The target was an RNA-binding protein from Cytophagia.

Target sequence: MKQKRVYKSRKSEPETVGSAISQMLKAFKIEGKFFETDLVNSWERVMGKAIANRTSKLYIRNKKLYVHISSAPLKHQLSMSREKILVLLTKEFGQQVVNEVIIK

Starting nanobody, numbered sequentially along the chain: EVQLVESGGGLVQAGGSLRLSCAASGFLVFGWDVGWYRQAPGKQRVVVASIDTDGSTNYPDSVKGRFTISRDNAKNTVYLQMNSLKPEDTAVYYCAKMGASPSSPPHWGQGTQVTVSS

A model of the two together, with the target as the first chain:
């Protein structure tokens, strides 16, 4: 019966993925202030709900933003837009916070 | 800041074709629902084409089969191909970035005039 967690399981799975991304970013605190939490909260606002819902991992390492995308067509589209993403993020935060975007 | 700049409008004879372009900045066109609307003199602004983030398109019956919305993600540009134009297609055509929810107002371009003569 618990195997059939109808709809609750589906909603929990997306929330679980979103929660895991948020927790990972908070734990790393890479920029010395709580910028990483702001990045996660801003991703949907900057990129749109459709892209955010297909983002399975989002983190910063060595001043590079790593974005894991679960949709192959979207991954290709985002790879072609890496410079635009940098510009959008810089405008959102008022400063450049990463120097490269890596789409996986 | 979101900007949408339409171009490609003009005067065309009935039965002719035009392609409208909407150059977008301040957002990625494939991350949001985008549409073309038109407004004829004295009438309300109405949708004539939409494309969602998955590439699905929708058209009202009045233009279905004649109009095609598409996008070039590398150029961050949305197009409206208009074929078999009729005088009743005469209007100002607007590109729109749809809001995150139905209650959020769209962002509009300034519009481009299309005039179809008999």
């Amino acid at each position: 019966m618990k195997q059939k967690r109808v709809y609750k399981s589906r909603k929990s799975e997306p929330e679980t993925v979103g929660s895991a991304i948020s927790q990972m970013l908070k734990a790393f605190k890479i920029e010395g202030k709580f910028f990483e939490t702001d990045l996660v909260n801003s991703w949907e606002r900057v990129m749109g709900k459709a892209i955010a819902n297909r983002t399975s991992k989002l983190y910063i390492r060595n001043k590079k933003l790593y974005v894991h995308i679960s949709s192959a067509p979207l991954k290709h589209q985002l790879s072609m837009s890496r410079e635009k993403i940098l510009v959008l993020l810089t405008k959102e935060f008022g400063q450049q916070v990463v120097n490269e975007v890596i789409i996986k | 800041e979101v900007q949408l700049v339409e171009s490609g409008g003009g005067l065309v004879q009935a039965g002719g074709s035009l392609r409208l372009s909407c150059a977008a900045s301040g957002f990625l066109v494939f991350g949001w629902d985008v549409g073309w609307y038109r407004q004829a003199p004295g009438k309300q602004r109405v949708v004539v084409a939409s494309i969602d983030t998955d590439g699905s398109t929708n058209y009202p019956d009045s233009v279905k089969g004649r109009f095609t919305i598409s996008r070039d993600n590398a150029k961050n540009t949305v197009y409206l191909q208009m074929n078999s134009l009729k005088p009743e297609d005469t209007a100002v055509y607007y590109c729109a970035k749809m809001g995150a929810s139905p209650s959020s107002p769209p962002h509009w371009g300034q519009g481009t005039q299309v005039t179809v003569s008999s």

All structures and outcomes described here are predictions from a structural model, and none has been verified by experiment.

## Mutant 1: D54N

D54N, in the binder's CDR2, left predicted binding essentially unchanged. D54 had formed a salt bridge with target R54, whereas the similarly sized but neutral asparagine only grazed that arginine. The charge pair therefore seemed to contribute little, as often happens when water competes for both partners. The starting design remained the parent sequence.

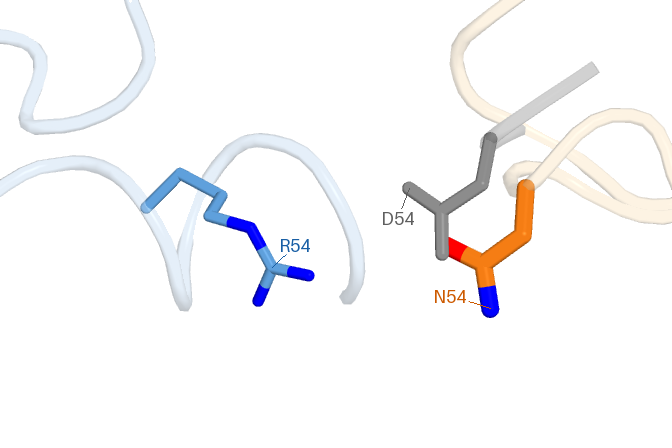
D54N beside target R54, with the old side chain in gray, the new one in orange and the target residue in blue. Only one of the repeated predictions is pictured each time, with dashes for its possible hydrogen bonds; the text counts only contacts that most of the models share.

## Mutant 2: G31L+W32I

With G31L+W32I in CDR1, the modelled interaction got much weaker. G31 had lain lightly against the target stretch from M47 to I51, and W32 had packed against target M47 and G48. The mutant could not be placed reliably on the target. Leucine may have crowded the space beside glycine, or isoleucine may have failed to replace the broad tryptophan ring; the pair did not separate these effects.

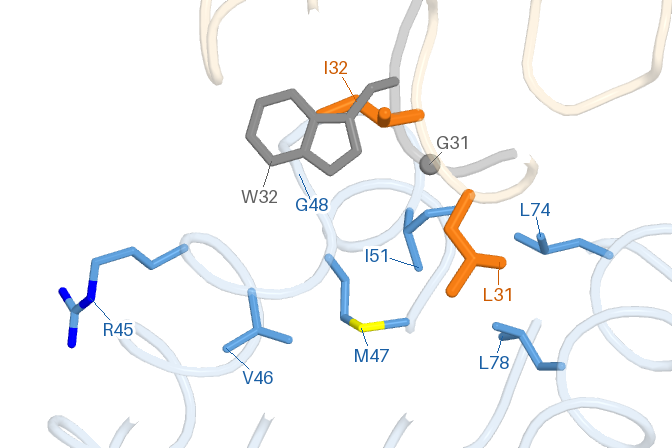
G31L+W32I with target R45, V46, M47, G48, I51, L74 and L78.

## Mutant 3: F30K

F30K, also in CDR1, was predicted to diminish binding sharply. The phenylalanine had rested among target I51, L74, Q77, L78 and S81, a largely hydrophobic patch formed by helices. With lysine, no dependable binding mode emerged. A likely reason was that this patch suited an aromatic ring and offered no acidic partner to offset burying a positive charge.

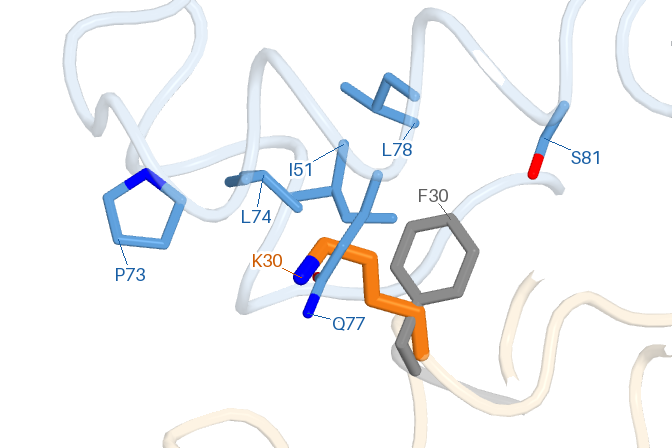
F30K overlaid on the parent's pose, with target I51, P73, L74, Q77, L78 and S81.

## Mutant 4: D52K

Predicted binding was stronger with D52K in CDR2. Neither the aspartate nor the lysine made a consistent contact with the target, so direct contacts did not explain the gain. Reversing the charge might have altered how the binder's own loops sat. D52K was carried forward into the parent sequence.

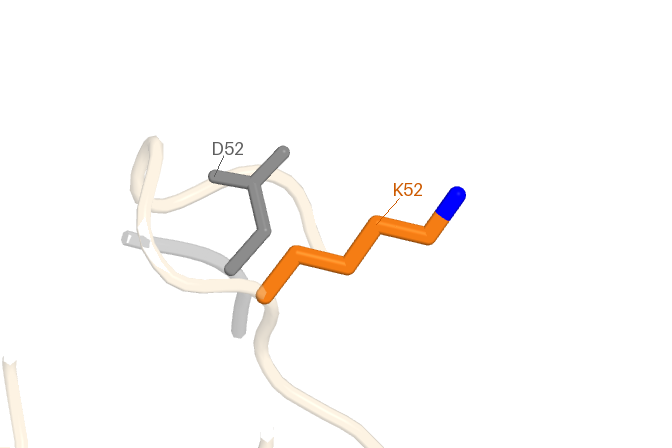
D52K, with no target residue near enough to be drawn.

## Mutant 5: F30R+T53L

F30R+T53L made the modelled interaction far weaker. In the parent sequence, F30 had contacted target I51, L74, Q77 and L78, while T53 in CDR2 had leaned on target A50. The mutant's position on the target was uncertain. Arginine probably posed the same problem as lysine, bringing charge to a nonpolar patch, although T53L could also have contributed.

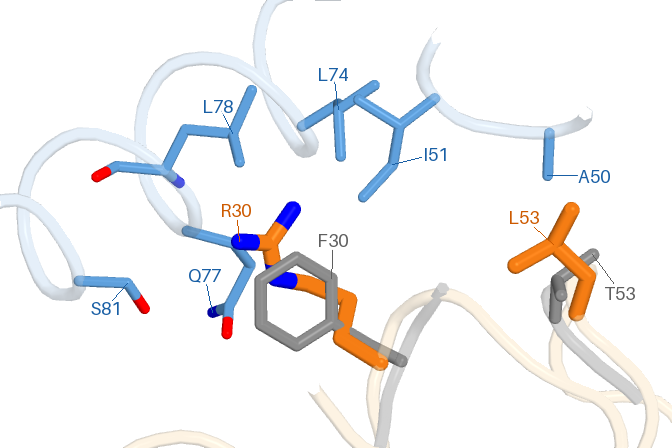
F30R+T53L superimposed on the parent's pose, with target A50, I51, L74, Q77, L78 and S81.

## Mutant 6: G31A+A100S

G31A+A100S was predicted to boost binding. Where G31 had only brushed the target, alanine packed against target M47 and I51. Position 100, in CDR3, had no persistent contact as either alanine or serine. The contacts suggested that the added methyl group at position 31 filled a small hydrophobic gap, but neither substitution was tested alone. Both joined D52K in the parent sequence.

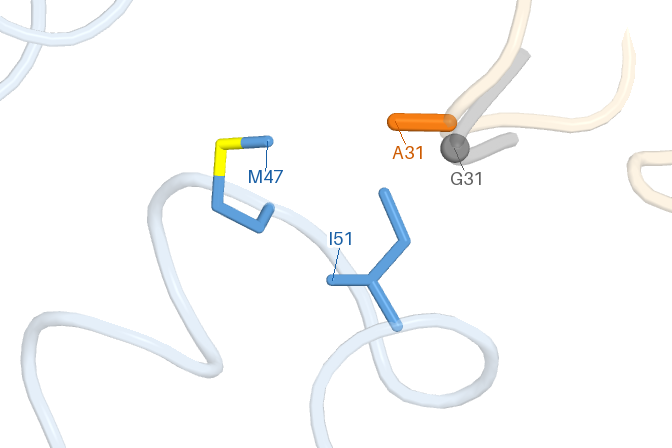
G31A with target M47 and I51.

## Mutant 7: F30H+A31I

Predicted binding was much weaker for F30H+A31I. Binder F30 and A31 had together covered target M47, I51, L74, Q77, L78 and S81, and no convincing complex was obtained once both were replaced. Histidine kept a ring but was smaller and more polar than phenylalanine, while isoleucine added branched bulk where a methyl group had fitted. Either could have spoiled the packing.

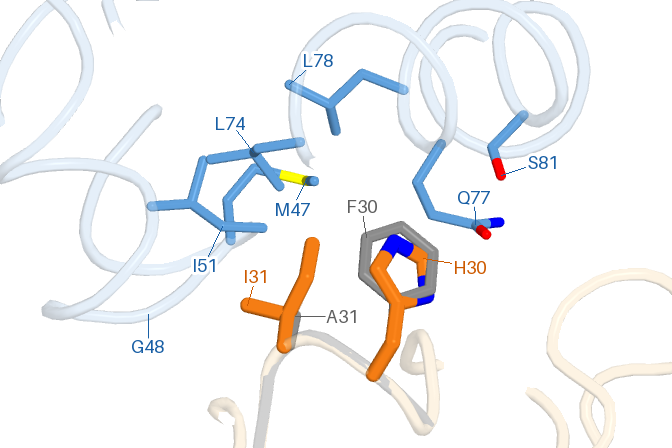
F30H+A31I overlaid on the parent's pose, with target M47, G48, I51, L74, Q77, L78 and S81.

## Mutant 8: L28Q

L28Q in CDR1 greatly weakened the modelled interaction. Leucine had nestled against target M47, K84 and L88, whose side chains, including the long stem of the lysine, offered a greasy surface. The glutamine mutant had no well-defined placement. Since the two side chains were comparable in size, the polar amide was the more plausible cause.

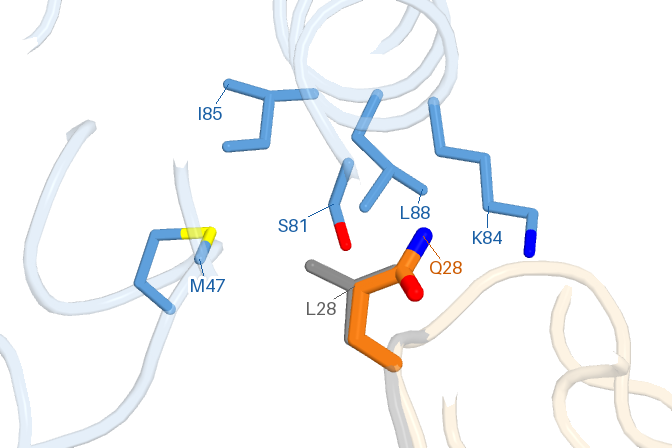
L28Q placed in the parent's pose, with target M47, S81, K84, I85 and L88.

## Mutant 9: G26I+F30L

G26I+F30L was predicted to diminish binding severely. G26 in CDR1 had just reached target L88, and F30 had occupied the patch around target I51 and L78. The mutant's contacts could not be assigned with confidence. Leucine preserved hydrophobicity, so the size and flat shape of phenylalanine may have mattered, but replacing the flexible G26 could equally have accounted for the loss.

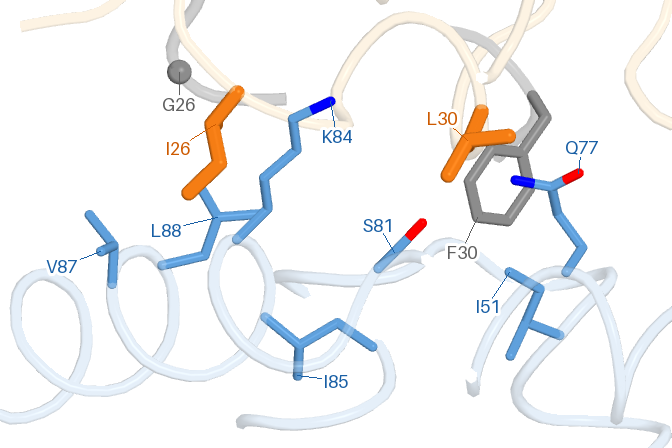
G26I+F30L overlaid on the parent's pose, with target I51, Q77, S81, K84, I85, V87 and L88.

## Mutant 10: G26F+A31Y

The modelled interaction got far weaker with G26F+A31Y. Large aromatic groups replaced two very small residues, G26 near target L88 and A31 against target M47 and I51, and no reliable arrangement of the complex resulted. Tyrosine may have been too large for position 31, in line with the earlier mutants carrying leucine or isoleucine there, though G26F might also have distorted CDR1.

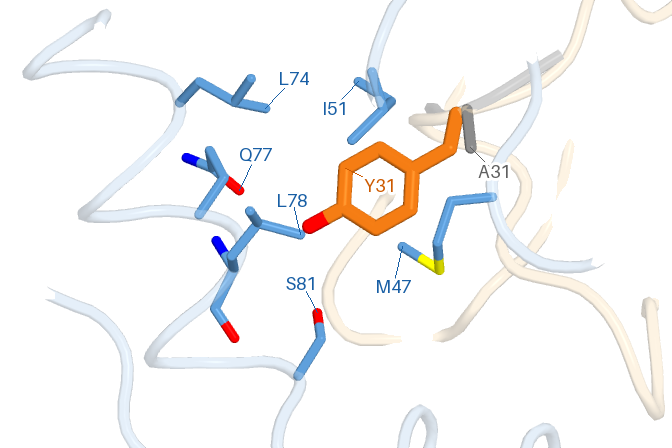
A31Y with target M47, I51, L74, Q77, L78 and S81.

## Mutant 11: V29F+K52A

V29F+K52A gave much weaker predicted binding. Neither position, in CDR1 and CDR2 respectively, engaged the target steadily before or after, yet contacts changed elsewhere. Binder F27 gained a backbone hydrogen bond to target K84, and binder W32 gained packing against target R45 and a hydrogen bond to the backbone of target V46. Meanwhile, binder L28 lost target L88, and binder F30 lost target L78 and S81. CDR1 appeared to have been reseated, with the new contacts failing to make up for the lost packing. Which substitution caused this was unresolved.

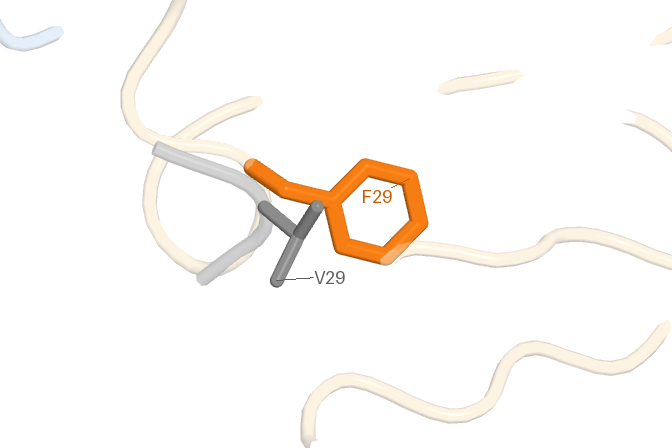
V29F, with no target residue close enough to appear.

## Mutant 12: A31I+W32F

A31I+W32F was predicted to diminish binding greatly. The parent's A31 had fitted against target M47 and I51, and its W32 against target M47 and G48; the mutant could not be positioned with any certainty. Isoleucine may again have crowded position 31. Phenylalanine, although aromatic, also offered less surface than tryptophan and lacked its hydrogen-bond donor.

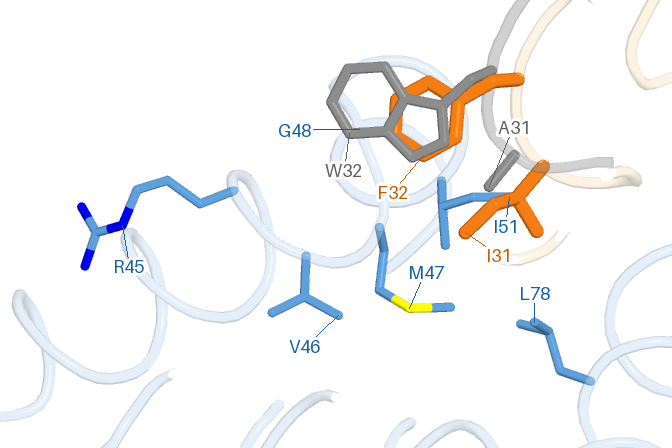
A31I+W32F with target R45, V46, M47, G48, I51 and L78.

## Mutant 13: A31G+K52E

With A31G+K52E, predicted binding was far weaker. Returning to glycine reduced the packing against target M47 and I51 to glancing contacts, and the binder shifted on the target. E52, like K52, had no stable target partner, but it restored the negative charge of the starting aspartate. The result agreed with the earlier gains involving these positions, without showing which reversal cost more.

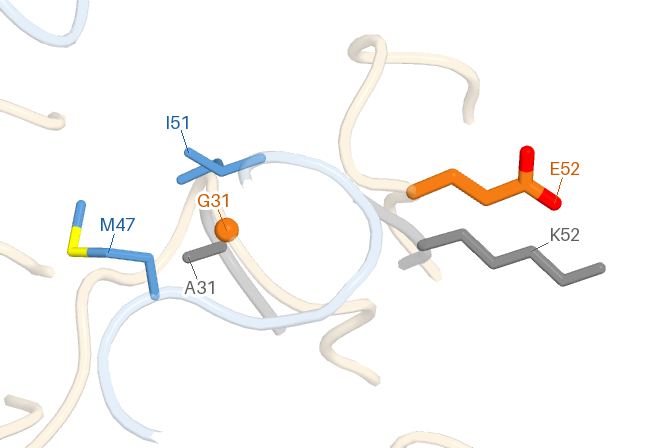
A31G+K52E with target M47 and I51.

## Mutant 14: G99P+S100N

The modelled interaction got stronger with G99P+S100N in CDR3. S100 had made no lasting contact, but N100 hydrogen-bonded to the backbone of target E44 and K49, packed against target G48 and K49, and added a hydrogen bond to K49 through its own backbone. An amide, able to donate and accept hydrogen bonds, seemed well suited to this turn between target helices. Position 99 still had no regular target contact, though proline may have stiffened the loop. Both substitutions entered the parent sequence.

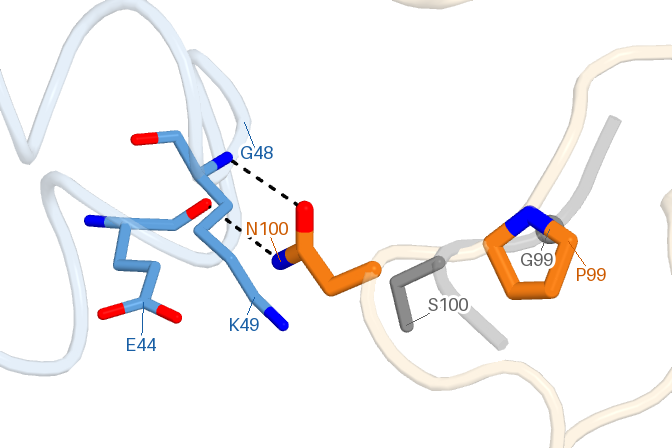
G99P+S100N with target E44, G48 and K49.

## Mutant 15: G26S

G26S made predicted binding much weaker. Little changed locally: glycine had skimmed target L88, and serine skimmed target L88 and K91. Farther away, binder L28 gained packing against target S81, but binder F30 lost target I51, binder A31 lost target M47, and binder N100 lost its hydrogen bond to the backbone of target E44. These scattered changes suggested that glycine allowed a backbone shape needed to seat CDR1, which might also have affected the mutants containing G26I and G26F.

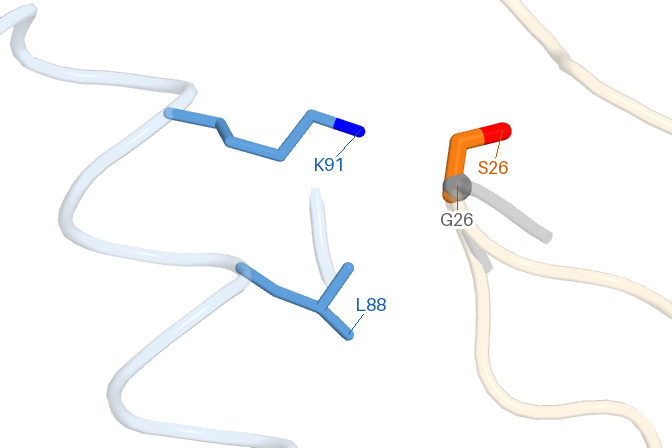
G26S with target L88 and K91.

## Mutant 16: L28V+F30G

L28V+F30G left the modelled interaction far weaker. Valine shortened the side chain that had reached target M47, K84 and L88, while glycine removed the ring that had covered target I51, Q77, L78 and S81. No trustworthy binding mode remained, probably because so much hydrophobic surface had been stripped from CDR1 at once.

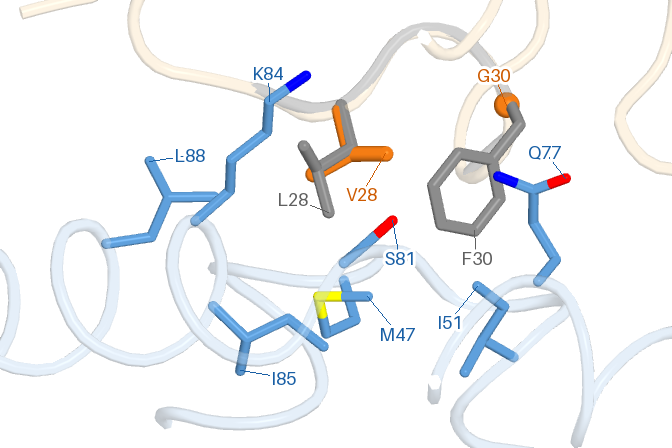
L28V+F30G superimposed on the parent's pose, with target M47, I51, Q77, S81, K84, I85 and L88.

## Mutant 17: N100S

N100S was predicted to diminish binding. Serine still packed against target K49 but lost the contact with target G48 and the hydrogen bonds to target E44 and K49. Because binder P99 was retained, this reversal isolated a contribution from asparagine, presumably through the longer reach and hydrogen bonding of its amide. The parent sequence kept N100.

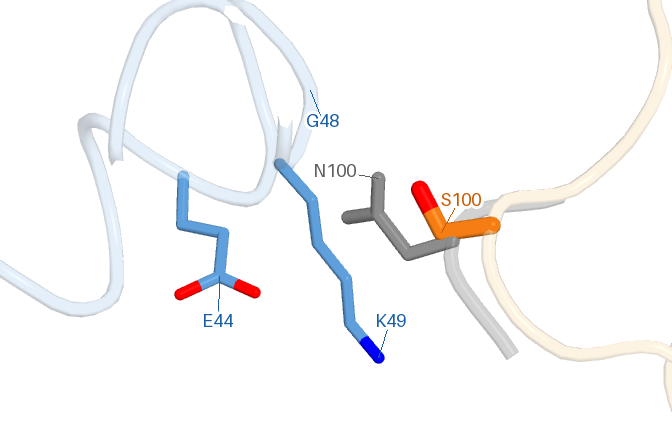
N100S with target E44, G48 and K49.

## Mutant 18: W32L

Predicted binding was much weaker with W32L. In this parent sequence, tryptophan lay across target R45, M47 and G48 and hydrogen-bonded to the backbone of target V46. With leucine, the binder's placement became unreliable. Hydrophobicity alone was apparently insufficient, since leucine supplied neither the broad, flat face nor the NH group of the indole ring.

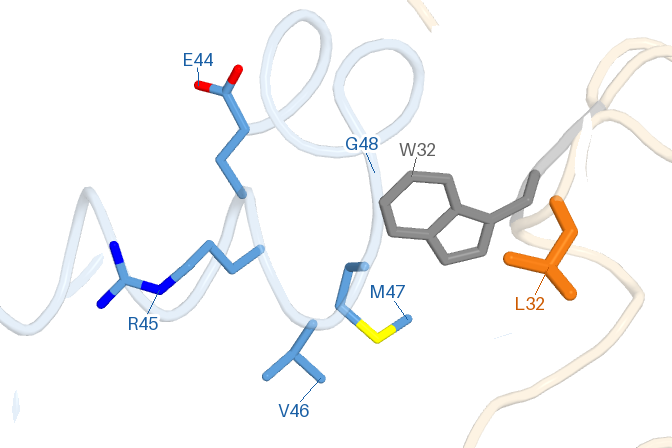
W32L overlaid on the parent's pose, with target E44, R45, V46, M47 and G48.

## The resulting design and the target's preferences

The best design was mutant 14, which carried G31A+D52K+G99P+A100N relative to the start. Its predicted binding was far stronger than that of the starting nanobody, and its interface was modelled with confidence.

Final sequence: EVQLVESGGGLVQAGGSLRLSCAASGFLVFAWDVGWYRQAPGKQRVVVASIKTDGSTNYPDSVKGRFTISRDNAKNTVYLQMNSLKPEDTAVYYCAKMPNSPSSPPHWGQGTQVTVSS

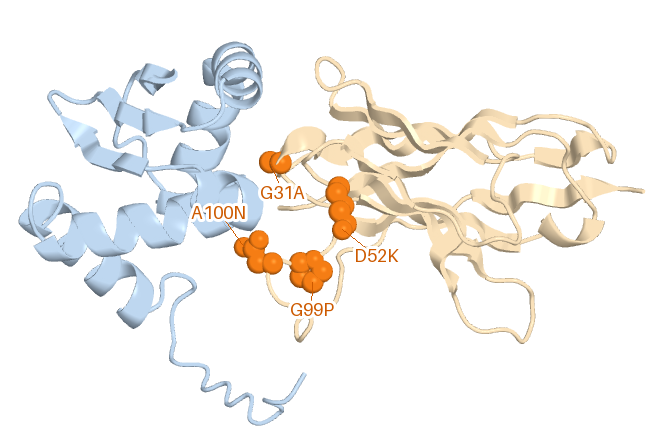
The whole final complex, with the target in pale blue, the binder in pale orange and the side chains that differ from the start as orange spheres.

The predictions favored a binder anchored by a closely fitted, hydrophobic CDR1. That meant leucine at position 28 against target M47, K84 and L88; phenylalanine at 30 against target I51, Q77, L78 and S81; a small alanine at 31 against target M47 and I51; and tryptophan at 32 along target R45 to G48. They also favored glycine at binder position 26, probably for the shape of the loop.

Around this core, the predictions favored asparagine at binder position 100, bonding to the backbone of target E44 and K49, and lysine at binder position 52, for reasons the contacts did not reveal. Binder T53 packed against target A50, and framework residues N73 and A74 hydrogen-bonded to target Q77 and K84 respectively, but none of these was tested individually. The salt bridge from binder D54 appeared dispensable.

The predictions argued most directly against a polar side chain at binder position 28, positive charge at 30, loss of the indole at 32 and replacement of G26. Anything larger than alanine at 31 also looked best avoided, although that evidence came entirely from paired substitutions.